The target was Activator of Hsp90 ATPase homologue 1/2-like C-terminal domain-containing protein.

Target sequence: MTAELDPARILKFDRLVRAPIDLVFEMFSDARHLDAWWGPDGFQNETHEMDFSVGGLWRYTMHGPDGKDWPNWIRYREITPPSRISYEHGGEMGEPAHFDGIITFGTEGDQTRVTMILIFPTQEARDATFKFGAIEGGKQTLARLDAYVSAIHSSS

Starting minibinder sequence: MTIREIISRIENSPELRRHLGYEGSFYVNMLKERLDAVEAAGGKDLEELEDIRSKLEDMLEYLERLKQ

Folding the sequences together gives this model.
């Protein structure tokens, strides 16, 4: 198993999304889209800045369904359209990232398999995040992507 | 502590909240929905209540270790 596949520090989830790969990839490239679908059910995004380029920053607040706010930042490490994005993901600016992420996109017929891989600095961090619902939250996030992009696709 | 006191400590202590993140908040919210459902049904599902408490206690213990 390669380092990227080390299960002790990795969480992985995927979904077959009802849209072609170029459109699905586009949903990650613009805050107008991301603000509409990114995150588990009940969370809403407010983007403060976004630069979708290698080394660029997406800084946003997630507004929880209970009225609590959560700062977030993502810094892009790799962007290879239409197949791959890699990034660091953290909460407060100036503090270390919580984990690294990899998103891959693969064509399956007229649809796209989106896979998200979260890579944690330690097994303890991965185990805690798994224990506290990250897989369920990630599946909800990909379900929101699917609903969002398939609505766009079907209206075209 | 009661289940709701554990929730309040996790969500409202600044030193714990810093480590919670939106992912942890999502998880706590799921447990709160389960708790609300049990209470609405009469509060008698002791297995469900114990599972909710155990998960919140595990989360609190983890967060307390991180703040140190």
């Amino acid at each position: 198993m390669t380092a990227e596949l080390d299960p002790a520090r990795i969480l992985k989830f995927d979904r077959l999304v009802r849209a072609p790969i170029d459109l699905v990839f586009e949903m990650f490239s613009d805050a107008r889209h991301l603000d509409a679908w990114w995150g588990p059910d009940g969370f809403q995004n407010e983007t403060h800045e976004m630069d979708f380029s290698v080394g660029g920053l997406w800084r946003y607040t997630m507004h929880g369904p209970d009225g609590k706010d959560w700062p977030n930042w993502i810094r892009y490490r790799e962007i290879t359209p239409p197949s791959r994005i890699s990034y660091e993901h953290g909460g407060e600016m100036g503090e270390p990232a919580h984990f690294d992420g990899i998103i891959t996109f693969g064509t399956e017929g007229d649809q796209t398999r989106v896979t998200m891989i979260l890579i944690f600095p330690t097994q303890e961090a991965r185990d805690a995040t798994f224990k506290f619902g990250a897989i369920e939250g990630g599946k909800q996030t990909l379900a929101r992507l699917d609903a969002y992009v398939s609505a766009i696709h079907s209206s075209s | 502590m009661t289940i709701r006191e554990i929730i309040s400590r996790i969500e409202n202590s600044p030193e714990l909240r810093r480590h919670l993140g939106y992912e942890g908040s999502f998880y706590v919210n799921m447990l709160k929905e389960r708790l609300d459902a049990v209470e609405a049904a009469g509060g008698k599902d002791l297995e469900e209540l114990e599972d909710i408490r155990s998960k919140l206690e595990d989360m609190l213990e983890y967060l307390e270790r991180l703040k140190q």

Every structure described here, and every gain, loss or unchanged result, was computed rather than measured.

## Design 1: Ser25Arg

The binder's Ser25, in helix 3, hydrogen-bonded to and rested against the target's Trp70. With arginine there, the design ranked lower, and the starting sequence remained the working design. Arg25 reached target Asn72 and the Pro71 backbone, but binder Tyr22 lost contact with target Trp70 and Asn72. The long side chain may have crowded its neighbor.

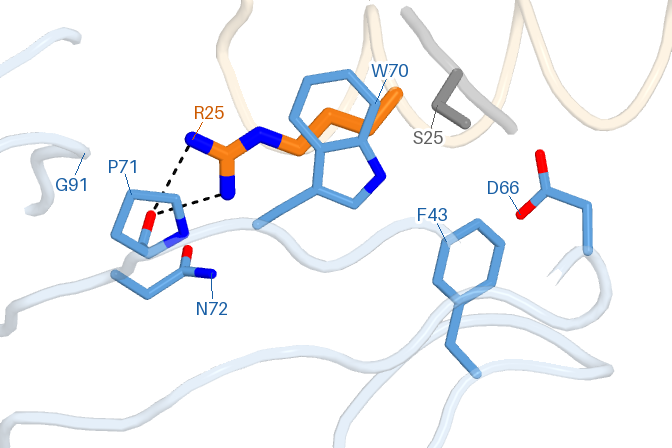
Ser25Arg near target Trp70, Pro71 and Asn72, with the old side chain gray, the new one orange and target residues blue. Dashes in these pictures mark polar contacts in a single prediction; only those that persist from model to model count as bonds in the text.

## Design 2: Glu23Met

Glu23, also in binder helix 3, only grazed the target's His89, Phe99 and Phe132. The swap was computed to be favorable and entered the working design. Met23 lay against target Ala134, and this largely nonpolar patch probably suited methionine better than a charged carboxylate.

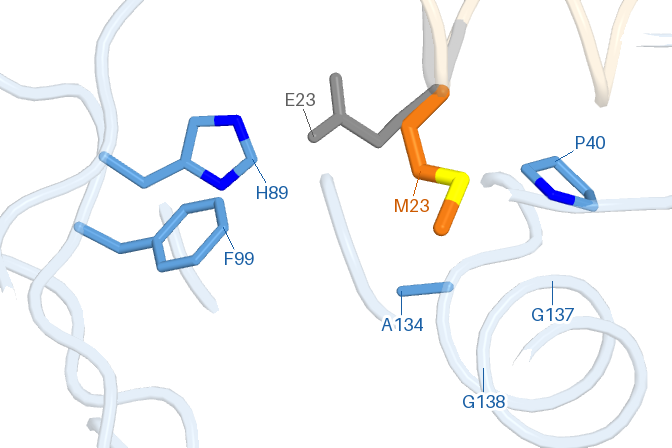
Glu23Met beside target His89, Phe99 and Ala134.

## Design 3: Arg17Asp/Phe26Glu/Met59Gln

Binder Arg17 lay against target Lys68 and Trp70, Phe26 against target Pro40, Phe43, Glu136, Gly137 and Gln140, and Met59 had no stable contact. The combination ranked far lower and was discarded. No reliable binding pose emerged. Placing a negative charge between hydrophobic residues and target Glu136 was a plausible cause, though the swaps were not separated.

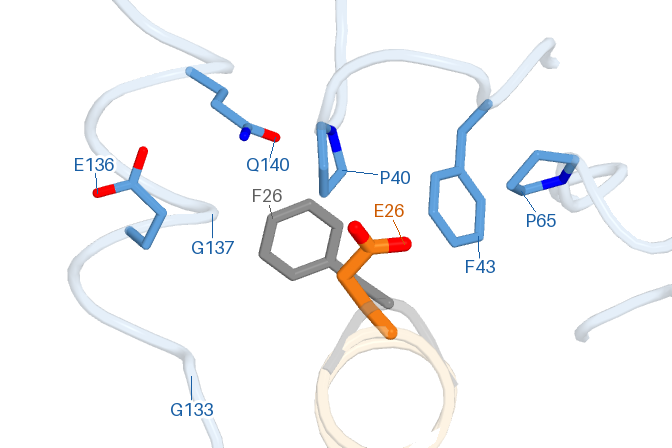
Phe26Glu among target Pro40, Phe43, Glu136 and Gln140.

## Design 4: Arg17Phe/Asp58Leu/Met59Glu

In binder helix 2, Arg17 touched target Trp70 and the similarly charged Lys68. Asp58 and Met59, in helix 4, had no lasting partners. This design ranked higher, and all three swaps were carried forward.

Phe17 met target Trp70, Pro71 and Glu92, Glu59 met Thr129, and Leu58 made no consistent contact. Binder Leu16 also reached Trp70. Trading charge repulsion for aromatic packing may have helped, but this comparison could not apportion credit.

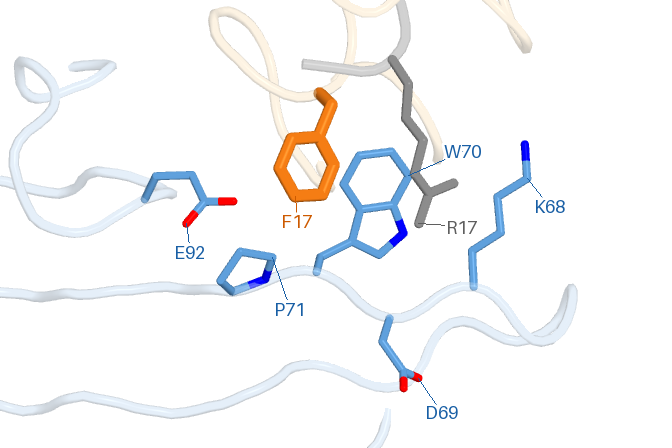
Arg17Phe near target Lys68, Trp70, Pro71 and Glu92.

## Design 5: Glu11Arg/Leu20Phe/Asn29Asp

The binder's Glu11 and Asn29 brushed target Lys68 and Asp66, respectively, while Leu20 rested on target Thr129. Together the swaps were computed to be strongly unfavorable and were dropped. The model could not place the binder with confidence. Both new charges might have faced like charges, and Phe20 might have been too bulky.

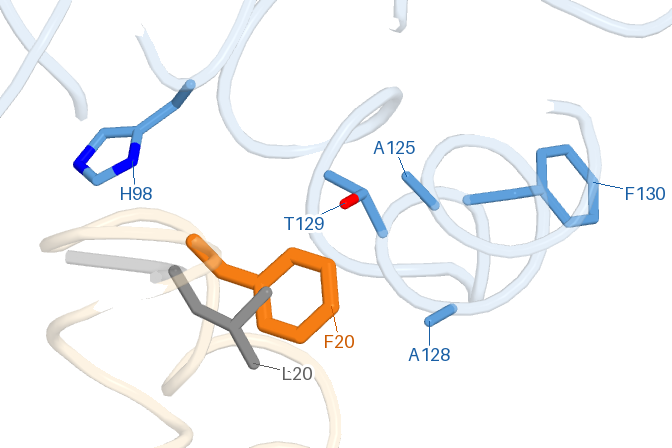
Leu20Phe near target His98, Ala125 and Thr129.

## Design 6: Glu11Trp/Phe26Asn/Tyr27Ile

Binder Glu11 skimmed target Lys68, Phe26 nestled between target Pro40, Phe43 and the helix bearing Gly137, and Tyr27 covered target Thr129, Phe132 and Gly133. The variant fell far below the working design and was set aside. Its pose was uncertain. Removing neighboring aromatic rings probably stripped away central packing, although Trp11 could also have contributed.

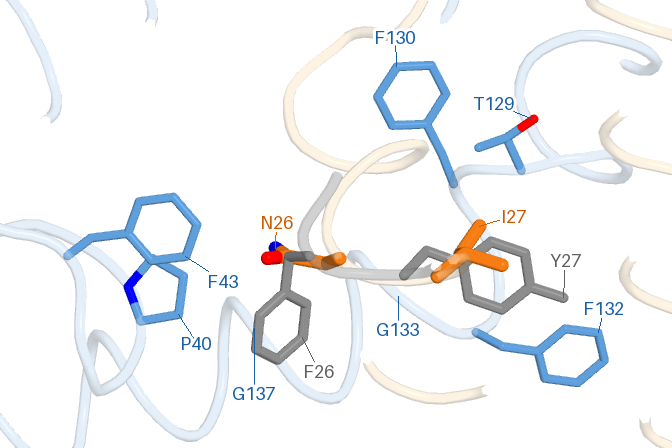
Phe26Asn/Tyr27Ile laid onto the working design's pose, near target Pro40, Phe43 and Phe132.

## Design 7: Tyr27Phe/Lys55Ala/Glu59Asp

Binder Tyr27 contacted target Thr129, Phe132 and Gly133, while Lys55 leaned on Phe132 and Glu59 on Thr129. A much lower ranking followed, so none of the swaps was kept. Phe27 retained only Phe132, and Ala55 lost steady contact. Asp59 formed a salt bridge with target Lys131, which apparently could not offset the reduced packing.

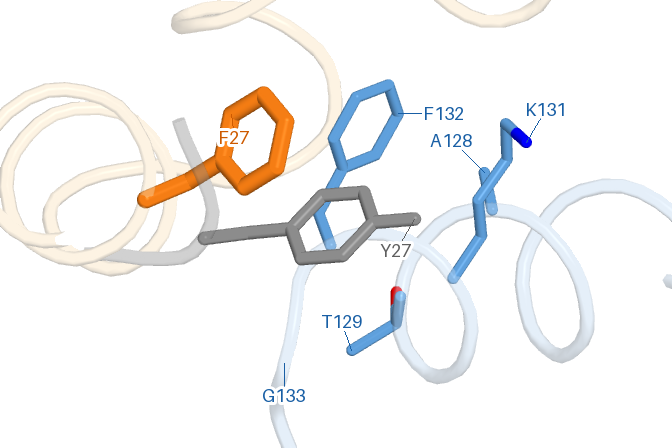
Tyr27Phe beside target Thr129, Phe132 and Gly133.

## Design 8: Phe17Leu/Leu20Val/Glu59Lys

The binder's Phe17 spanned target Trp70, Pro71 and Glu92, and both Leu20 and Glu59 touched target Thr129. These swaps proved markedly unfavorable in the calculation and were abandoned. Leu17 kept only Trp70, Val20 and Lys59 made glancing contacts, and binder Leu16 left Trp70. Smaller side chains may have loosened helix 2, though Lys59 could have shared the blame.

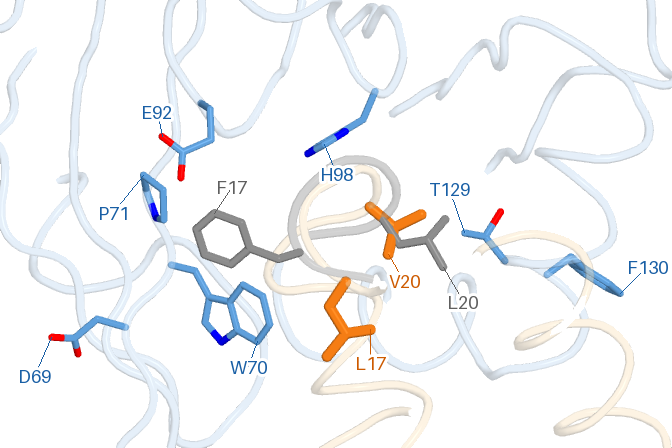
Phe17Leu/Leu20Val near target Trp70, Pro71, His98 and Thr129.

## Design 9: Phe17Arg

This swap restored the original residue at binder position 17, where phenylalanine lay against target Trp70, Pro71 and Glu92. The design ranked far lower, and Phe17 stayed. No dependable pose was found. The isolated reversal supported a role for Phe17 in design 4, perhaps because it covered Trp70 without repelling target Lys68. Arginine had allowed a pose earlier, so its cost probably depended on the surrounding sequence.

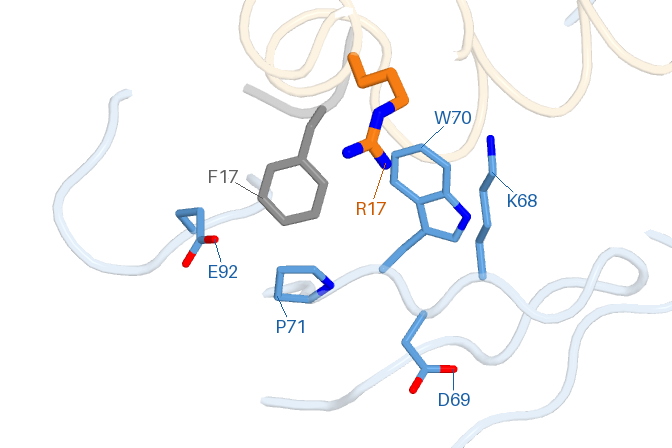
Phe17Arg laid onto the working design's pose, near target Lys68, Trp70 and Pro71.

## Design 10: Glu59Met

Binder Glu59, which touched target Thr129, was returned to methionine. The result ranked higher and became the working design. Met59 settled on target Phe132, whose ring probably favored a nonpolar partner. Binder Tyr27 also reached target Ala134, although Phe17 lost Pro71 and Glu92. Design 4 had thus apparently advanced despite Glu59, a reminder that a favorable group can conceal an unfavorable swap.

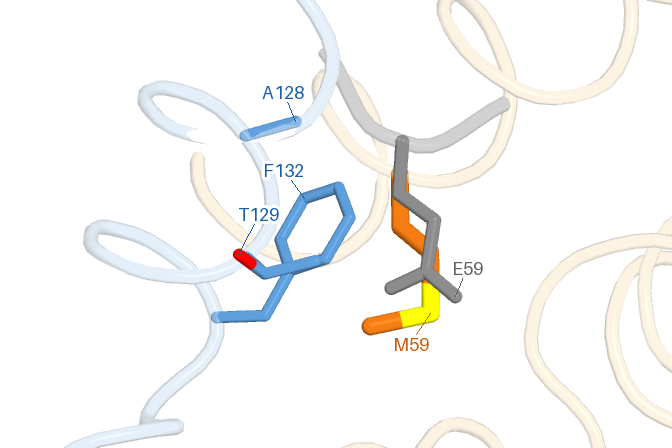
Glu59Met near target Ala128, Thr129 and Phe132.

## Design 11: Arg18Lys

Binder Arg18 formed a salt bridge with target Glu95 and a backbone hydrogen bond to target His98. The ranking was essentially unchanged, and arginine was retained. Lys18 only brushed those residues, while binder Asn29 gained contact with target Pro65 and Asp66. Either the salt bridge mattered little or contacts elsewhere compensated.

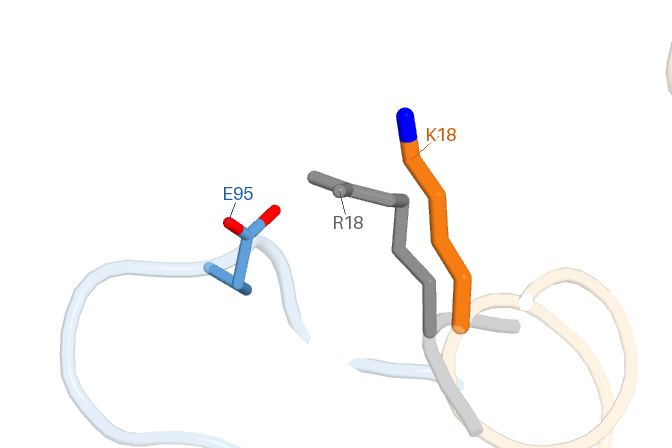
Arg18Lys beside target Glu95.

## Design 12: Gly21Asn

Gly21, in the loop joining binder helices 2 and 3, lay lightly against target Trp70 and His98. Asparagine was computed to be highly unfavorable and was rejected. Its own contacts were equally faint and did not explain the drop. Binder Leu16 lost Trp70 and His19 lost its backbone hydrogen bond to His98, suggesting that glycine's small size or flexibility helped position helix 2.

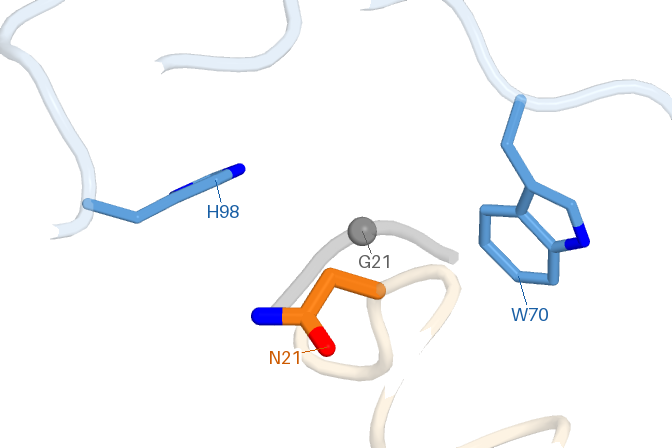
Gly21Asn near target Trp70 and His98.

## Design 13: Tyr22Phe/Leu58Lys/Tyr62Leu

Binder Tyr22 sat among target Pro40, Phe43, Met62, Trp70, Asn72 and His89. In helix 4, Leu58 now touched target Lys131 and Phe132, and Tyr62 touched Glu124, Ala128 and Phe132. The design ranked much lower and was not pursued.

Phe22 kept every partner except Phe43, but Lys58 scarcely reached Phe132 and Leu62 held only that ring. Poorer packing along helix 4 was a likely contributor, though a cost from losing the Tyr22 hydroxyl could not be excluded.

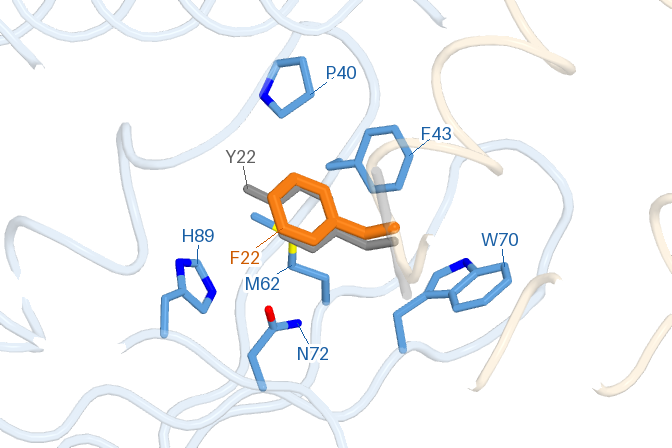
Tyr22Phe among target Pro40, Phe43, Met62, Trp70, Asn72 and His89.

## Design 14: Phe26Ser

The ring of binder Phe26 bridged target Pro40 and Phe43 to Glu136, Gly137 and Gln140. Serine ranked lower, leaving the working design unchanged. Ser26 still touched Pro40 and Phe43 but no longer reached the target helix, so it was probably too small for the space.

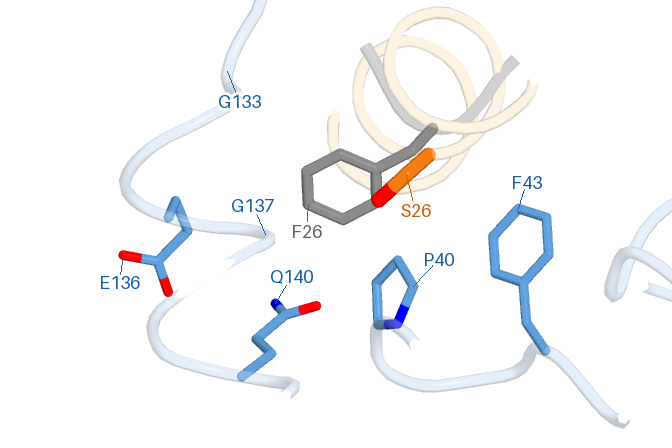
Phe26Ser among target Pro40, Phe43, Glu136, Gly137 and Gln140.

## Design 15: Tyr27Ile

Binder Tyr27 lay across target Phe132, Gly133 and Ala134. Tested alone, isoleucine was computed to be unfavorable and was not adopted. Ile27 lost Gly133, and binder Tyr22 lost target Phe43 and Asn72. The shorter, branched side chain probably covered this surface less well than tyrosine.

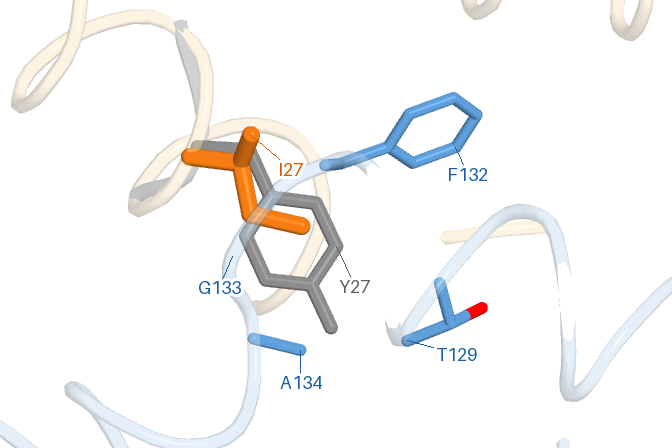
Tyr27Ile beside target Phe132, Gly133 and Ala134.

## Design 16: Leu20Tyr

Binder Leu20 now made only light contact with target His98, Thr129 and Phe132. With tyrosine the design ranked far lower, so leucine stayed. Tyr20 merely grazed target His98 and Ala125, while binder Leu16 lost target Trp70 and Tyr27 lost Ala134. The larger ring may have displaced helix 2 without adding useful packing.

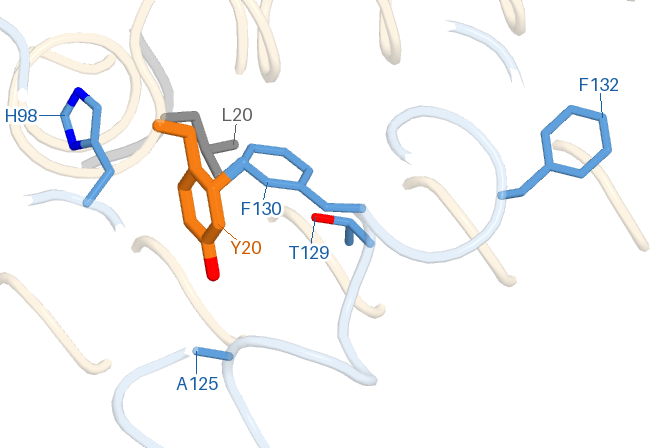
Leu20Tyr near target His98, Ala125, Thr129 and Phe132.

## What the predictions favored

Design 10 was the best overall. It carried Arg17Phe/Glu23Met/Asp58Leu, ranked far higher than the start and had a confidently predicted interface.

Final sequence: MTIREIISRIENSPELFRHLGYMGSFYVNMLKERLDAVEAAGGKDLEELEDIRSKLELMLEYLERLKQ

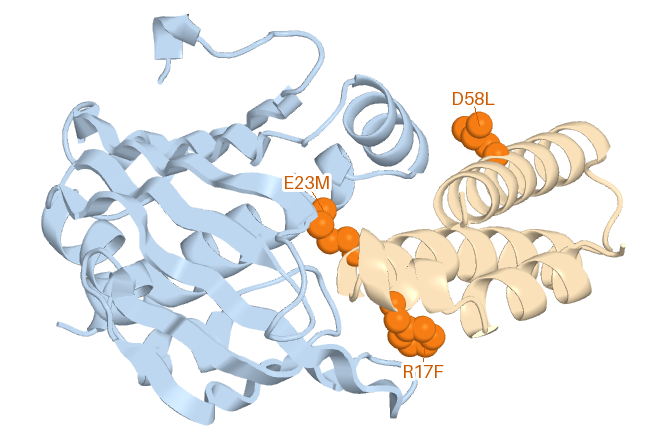
The final complex, with the target pale blue, the binder pale orange and side chains that differ from the start shown as orange spheres.

The predictions favored broad aromatic and nonpolar packing. Binder helix 3 carried the center, with Tyr22 among target Met62, Trp70 and His89, a large ring at 26 between target Phe43 and Gly137, and tyrosine at 27 over target Phe132 to Ala134. Position 23 preferred methionine to glutamate, and Met23 ended up against target Phe99.

On one flank, binder Leu16 and Phe17 covered target Trp70. On the other, Leu58, Met59 and Tyr62 gathered around target Phe132, although the contributions of Leu58 and Tyr62 were never isolated. The modelled helix 2 and its loop did best with a medium-sized leucine at 20 and glycine at 21, while position 18 accepted arginine or lysine.

The predictions argued against charges at binder positions 17, 23 and 59, bulkier residues at 20, 21 and 25, and smaller, nonaromatic ones at 26 and 27. New hydrogen bonds or salt bridges did not rescue designs that gave up packing.